Interviewer: A tryptophan forms the floor of the pocket in our target, FK506-binding protein 2 from Kluyveromyces lactis. The binder is a nanobody, numbered sequentially along its chain.

The target sequence: EKLTELVVGVTKEPVDCKIKASKGDVVSVHYTGKLRDSGEIFDSSYNRGVPIQFKLGYSQVISGWDQGILGMCIGEGRTLHIPSELGYGSRGAGSVIPPDADLIFETELVDIQREAVDDEL

The starting nanobody: QVQLQESGGGLVQPGSSLRLSCAASGFTFDLYAMHWVRQAPGKGPEWVSSINNNGDSTNYATSVKGRFSISRDNPSKTLYLQMNSLRPEDSAVYYCAAIFPIYKNSNWRNADYRGQGTQVTVSS

The predicted pose of the binder on its target:
């Protein structure tokens, strides 16, 4: 039952998809993270009231996020099933994420910040 | 409600010691890397020290290495900074910051939360 590859499911369809998250974008993501095996929730940005931000595709976050968020539209929700190799690996994290844990992240893309192209050129 | 509350600052003479505390609530403390950051009047923020979520890896800015010691107590959800041999240039507001470990690099500028700070003033 070990997860061997990233599995991505769309859980919320966007109303409008004019911009898709691309490498180099600064994305804002709300999430709820849980252990795949037990379903136990270990953290949620909703409890903090703010999404997290990072530059997509630059290894600022775990690999499962860089791969799984690529191509998301603003307002889109995805469930990311992340094998431990694309998550926290054999070390795990703190007392709540054991070694070799496969993860499920329920994500929602809230915003994309992209370098502006000067329309007045 | 998520909170980080720093305490333990004060006015001391050069060469003194202080121990700062940062009490955390409302989130899973032992999942987060923690940092101390300071900001002197008229200057930008300066990173001081970091500790990983399990407490087994610590790092220090060159300006404080050998004088400051970061630690954490995960059962009590508390972060500490022991500051020894204080100098006037250590005067600043000290903040703790929490960084979710989903970030591969523990860059304090990516902090999910910061406290309100505690003032440390070292003057002769």
């Amino acid at each position: 039952e070990k997860l061997t590859e990233l599995v991505v499911g769309v859980t919320k369809e966007p109303v409008d998809c004019k911009i898709k998250a691309s490498k180099g974008d600064v994305v804002s993501v709300h999430y709820t993270g849980k252990l795949r095996d037990s379903g136990e929730i270990f953290d949620s940005s909703y409890n903090r009231g703010v999404p997290i931000q990072f530059k997509l595709g630059y290894s600022q976050v775990i690999s499962g996020w860089d791969q799984g968020i690529l191509g998301m539209c603003i307002g889109e929700g995805r469930t990311l099933h992340i094998p431990s190799e694309l998550g926290y690996g054999s070390r795990g994290a703190g007392s709540v994420i054991p070694p070799d844990a496969d993860l499920i992240f329920e994500t929602e893309l809230v915003d994309i910040q992209r370098e502006a192209v000067d329309d007045e050129l | 409600q998520v909170q980080l509350q720093e305490s333990g600052g004060g006015l001391v003479q050069p060469g003194s010691s202080l121990r700062l505390s940062c009490a955390a609530s409302g989130f899973t403390f032992d999942l987060y890397a923690m940092h101390w950051v300071r900001q002197a009047p008229g200057k930008g923020p300066e990173w001081v020290s970091s500790i990983n979520n399990n407490g087994d890896s610590t790092n220090y800015a060159t300006s404080v290495k050998g004088r400051f010691s970061i630690s954490r107590d995960n059962p009590s959800k508390t972060l500490y900074l022991q500051m020894n041999s204080l100098r006037p240039e250590d005067s600043a507001v000290y903040y703790c910051a929490a960084i979710f470990p989903i970030y591969k690099n523990s860059n304090w500028r990516n902090a999910d939360y910061r406290g309100q700070g505690t003032q440390v003033t070292v003057s002769s």

How do they meet?

Designer: All structures and binding effects here come from computation, not measurement. The binder's Ile102, in CDR3, reaches that tryptophan, the target's Trp65. CDR1 lies against the target's loop around Val96, while binder Tyr32, Asp112 and Tyr113 engage target Arg48. Each variant is compared with its parent, the best design so far.

Interviewer: Is binding better with glycine in place of the binder's Pro101 and phenylalanine in place of Trp108?

Designer: No, it's predicted to be far worse. Pro101 rests against target Tyr88 in the parent, and Trp108 has no lasting contact. The variant cannot be placed reliably, so the cause is unclear.

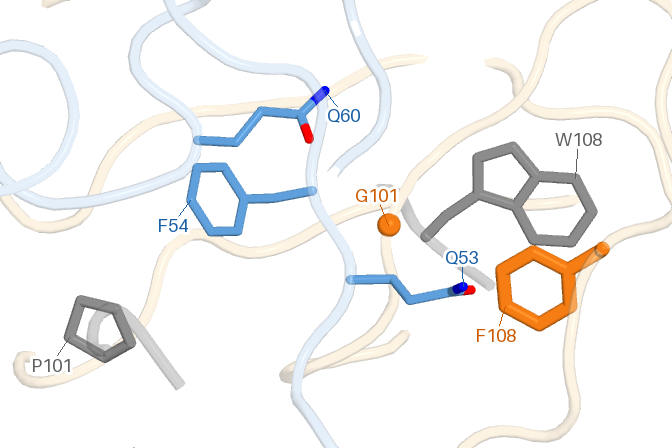
Glycine at 101 and phenylalanine at 108, with target Gln53, Phe54 and Gln60 and the old binder overlaid on the new pose (old side chains gray, new orange, target blue). Dashes in these pictures mark polar contacts in a single prediction; the discussion ignores those that don't recur across predictions.

Interviewer: Are glutamate in place of Asp56, methionine in place of Pro101 and histidine in place of Lys104 favourable or unfavourable?

Designer: Probably unfavourable, the prediction says. Glu56 gains a salt bridge to target Arg91, and Met101 reaches target Ala93. But His104 lacks lysine's contacts with target Ile62 and Ser63, which may outweigh those gains.

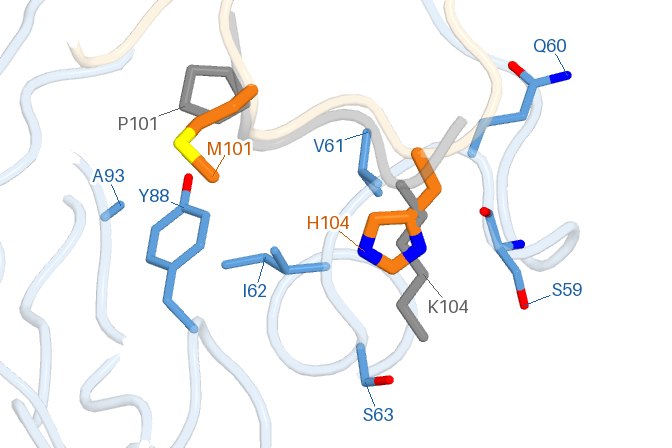
Histidine at 104 and methionine at 101, with target Ser59 through Ser63, Tyr88 and Ala93.

Interviewer: Explain what arginine in place of Phe100 and glutamine in place of Tyr103 do to binding.

Designer: They severely impair modelled binding, leaving no trustworthy pose. In the parent, Phe100 lies against target Tyr31 and Asp43, while Tyr103 touches target Val61 and hydrogen-bonds to Gln53's backbone. Removing both rings may sacrifice too much packing.

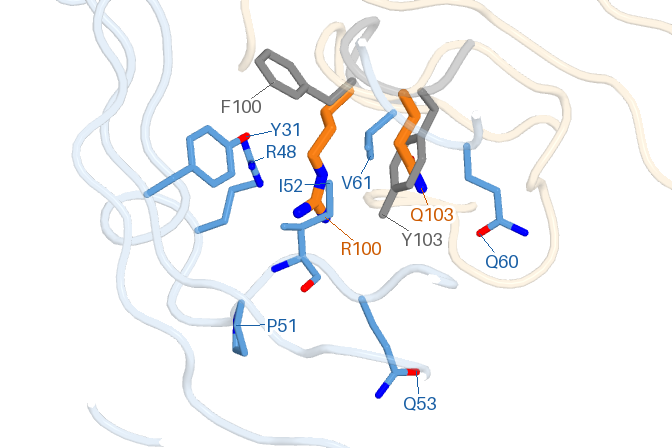
Arginine at 100 and glutamine at 103, with target Tyr31, Gln53 and Val61.

Interviewer: Do leucine in place of Ile102 and glutamate in place of Arg109 make the binder stickier?

Designer: No, it's expected to be less sticky, and its placement is uncertain. Arg109 has no regular partner, whereas Ile102 nestles among target Ile62, Trp65 and Phe105. Leucine is similarly greasy but branches differently, so it may fit less well.

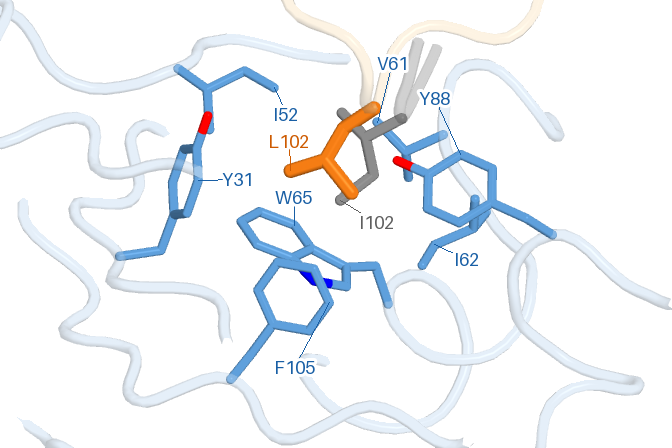
Leucine at 102, with target Ile62, Trp65, Tyr88 and Phe105.

Interviewer: Is binding better with tryptophan in place of Asn54, serine in place of Ile99 and arginine in place of Tyr103?

Designer: Better, yes, by prediction, and this becomes the parent. Where Asn54 in CDR2 has no stable contact, Trp54 spreads across target Arg91 through Gly94. A flat ring plausibly suits that glycine-rich loop's exposed backbone. Arg103 keeps the hydrogen bond to target Gln53 and leans on Ile52, while position 99 stays out of steady contact. No single swap can take the credit.

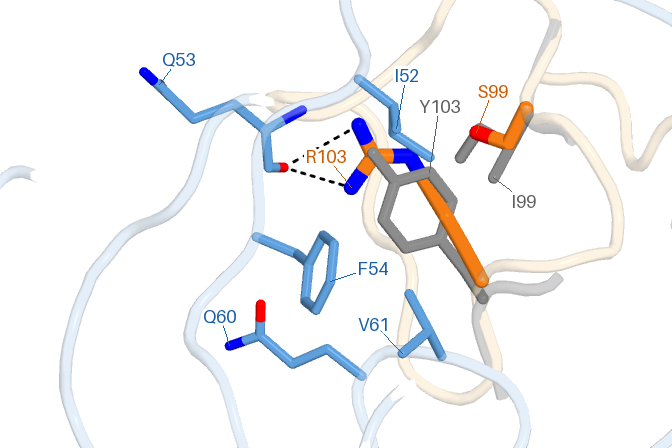
Arginine at 103 and serine at 99, with target Ile52, Gln53 and Val61.

Interviewer: Say whether glutamate in place of Asp30, leucine in place of Ile102 and arginine in place of Lys104 are favourable.

Designer: Unfavourable, as modelled. Leu102 still occupies the pocket but loses backbone hydrogen bonds to target Ile62 and Tyr88. Glu30 drops one to the backbone of target Ser95, while Arg104 preserves the bond to target Gln60. Packing may not compensate for the missing bonds.

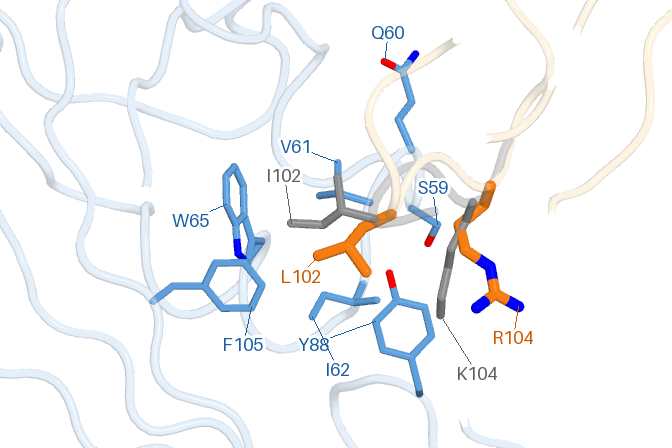
Leucine at 102 and arginine at 104, with target Gln60, Ile62, Trp65 and Tyr88.

Interviewer: What happens with threonine in place of Phe100, glycine in place of Arg103 and aspartate in place of Tyr113?

Designer: They impair predicted binding. Thr100 gains a hydrogen bond to target Tyr31, but Gly103 loses the one to target Gln53, and Asp113 only grazes target Arg48, where tyrosine packs. The smaller residues may cover too little surface.

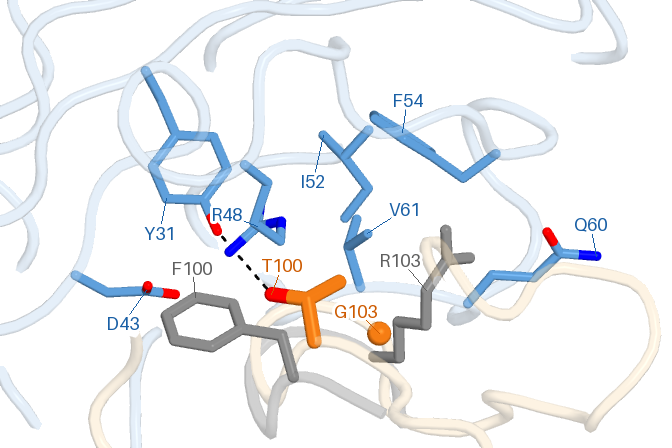
Threonine at 100 and glycine at 103, with target Tyr31, Arg48 and Ile52.

Interviewer: Is the binder stickier with glutamate in place of Asp30 and glycine in place of both Pro101 and Lys104?

Designer: Yes, far stickier in the model, so all three carry forward. Locally, contacts are lost: Glu30 trades hydrogen bonds with target Ser95 for packing against Val96, Gly101 only brushes the target, and Gly104 gives up lysine's hold on target Gln60 through Ile62. However, the pose shifts. Binder Phe27 now meets target Arg48, and binder Thr28 and Leu31 engage target Asp43. Perhaps the two glycines together let CDR3 settle differently. Gly101 also appears in an earlier losing variant, so context seems to matter.

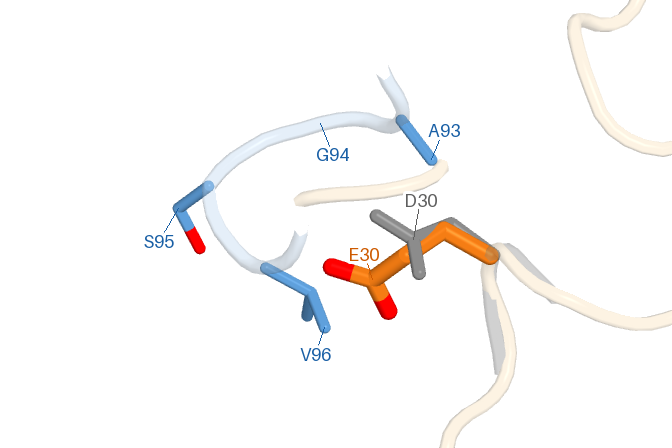
Glutamate at 30, with target Ala93 through Val96 and the old binder overlaid on the new pose.

Interviewer: Does binding improve with tyrosine in place of Ile102 and glutamine in place of Asn107?

Designer: No, it's computed to be worse. Both add hydrogen bonds, to the backbone of target Val61 and Gln60 respectively. Yet Tyr102 loses isoleucine's contact with target Tyr88, and binder Arg103 loses its backbone bond to target Gln60. The bulkier ring may unsettle the loop.

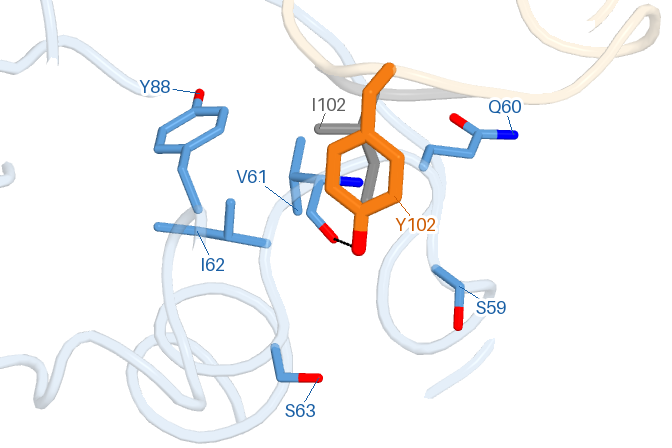
Tyrosine at 102, with target Gln60, Val61, Ile62 and Tyr88.

Interviewer: Favourable or unfavourable: phenylalanine in place of Trp108 and glutamate in place of Arg109?

Designer: Slightly favourable for predicted binding, and both join the parent. Neither CDR3 position holds the target before or after, so the effect is presumably indirect. Binder Gly104 gains a backbone bond to target Gln60, while Phe100 and Ile102 lose contact with target Val61.

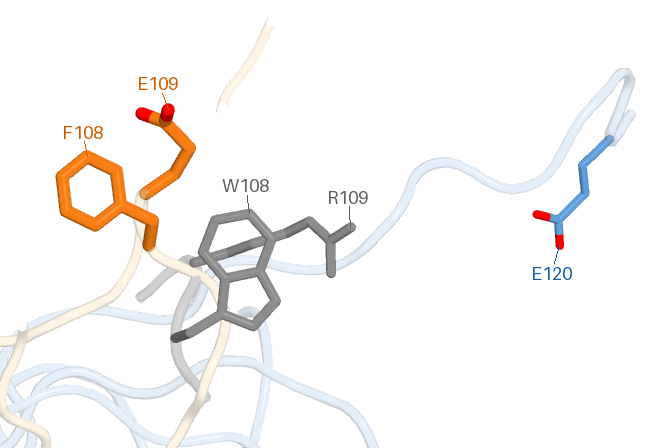
Glutamate at 109 and phenylalanine at 108, with target Glu120.

Interviewer: Explain the effect of aspartate in place of Glu30, leucine in place of Ile102 and glycine in place of Asn105.

Designer: They're expected to impair binding. Asp30 hydrogen-bonds to target Ser95, and Leu102 adds packing against target Val61 and Tyr88. But Asn105's contact with target Gln60 disappears, as does Gly104's backbone bond there. Those losses may matter, although binder Arg103 gains contacts, so the picture is mixed.

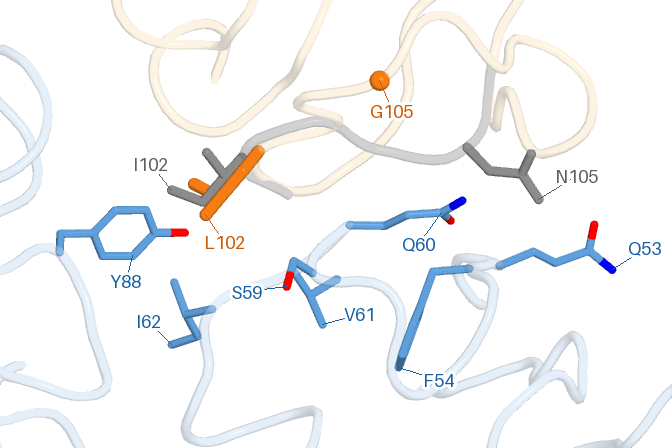
Leucine at 102 and glycine at 105, with target Gln60, Val61, Ile62 and Tyr88.

Interviewer: Do aspartate in place of Glu30 and phenylalanine in place of Asp112 make it stickier?

Designer: No, less sticky, by prediction. Asp30 again bonds to target Ser95. Phe112 still touches target Ile52, but its ring cannot replace aspartate's hydrogen bond to the backbone of target Gln53. That may contribute, along with binder Phe27 leaving target Arg48 and Ile102 leaving target Ile62.

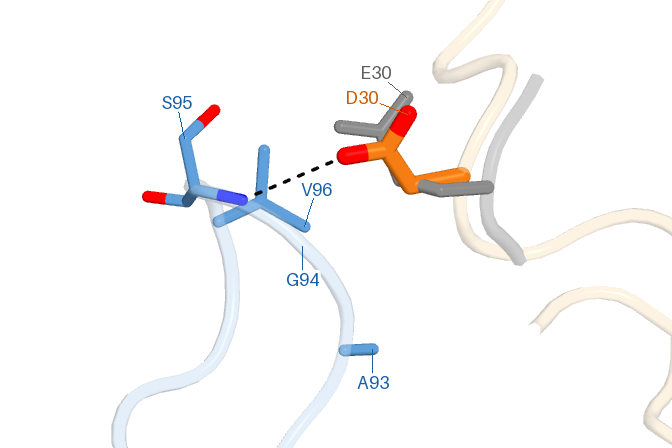
Aspartate at 30, with target Ala93 through Val96.

Interviewer: Is binding better with tyrosine in place of Trp54, proline in place of Gly101 and leucine in place of Ile102?

Designer: No, it's modelled as far worse, with no dependable pose. In the parent, Trp54 holds target Arg91 and Gly92, and Ile102 holds target Gln60 and Ile62. Altering both while stiffening CDR3 with proline could disrupt that arrangement.

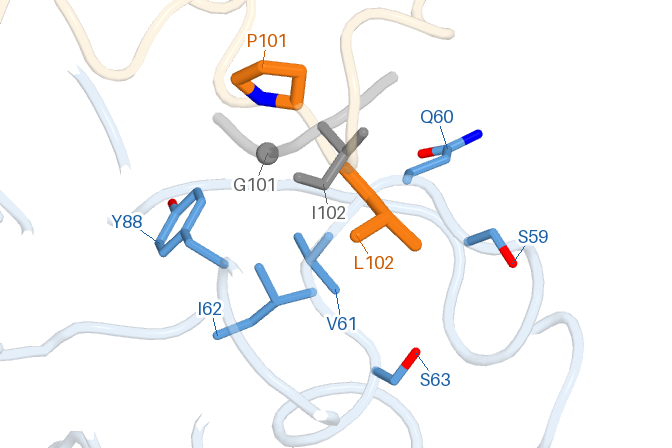
Leucine at 102 and proline at 101, with target Ser59 through Ser63 and Tyr88.

Interviewer: Are aspartate in place of Gly26, glutamate in place of Phe27 and tyrosine in place of Gly104 favourable?

Designer: Strongly unfavourable, according to the prediction. The parent's Gly26 skims target Arg48, Phe27 rests against it, and Gly104 bonds to target Gln60. Acids might seem natural partners for arginine, but one displaces a packing ring, and tyrosine may crowd CDR3. Without a credible structure, that remains inference.

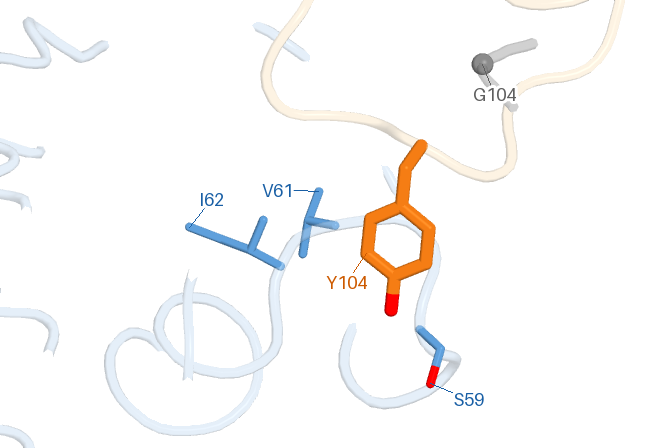
Tyrosine at 104, with target Ser59, Val61 and Ile62 and the old binder overlaid on the new pose.

Interviewer: Which design comes out best overall?

Designer: The one carrying Glu30, Trp54, Ser99, Gly101, Arg103, Gly104, Phe108 and Glu109. It's predicted to bind far better than the start, with a confidently modelled interface.

Its sequence: QVQLQESGGGLVQPGSSLRLSCAASGFTFELYAMHWVRQAPGKGPEWVSSINNWGDSTNYATSVKGRFSISRDNPSKTLYLQMNSLRPEDSAVYYCAASFGIRGNSNFENADYRGQGTQVTVSS

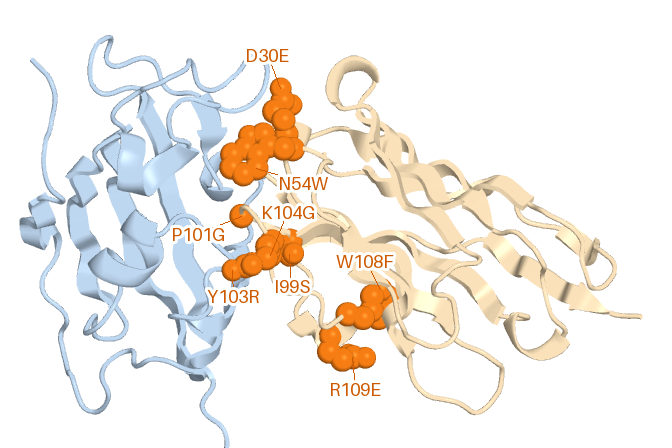
The whole final complex, target pale blue and binder pale orange, with side chains that differ from the start as orange spheres.

Interviewer: What does this target want from a binder?

Designer: The predictions favour hydrophobic side chains at the pocket: Phe100 against target Tyr31, Ile52 and Trp65, and Ile102 against target Ile62. They favour glycines at 101 and 104 together, in a loop whose backbone hydrogen-bonds to target Gln60, with Asn105 packed alongside.

Around the rim, they favour aromatics against arginines: Phe27, Tyr32 and Tyr113 at target Arg48, and Trp54 at target Arg91, which also pairs with binder Asp56. Leu31 packs against target Phe42 and Tyr88, while the short polar Thr28 and Asp112 hydrogen-bond to target Asp43 and Gln53 respectively.

They disfavour variants with leucine or tyrosine at 102, proline restored to the glycine-rich loop, acids at 26 and 27, phenylalanine at 112, or no ring at 100. Since every swap comes with others, these preferences describe combinations more surely than single residues.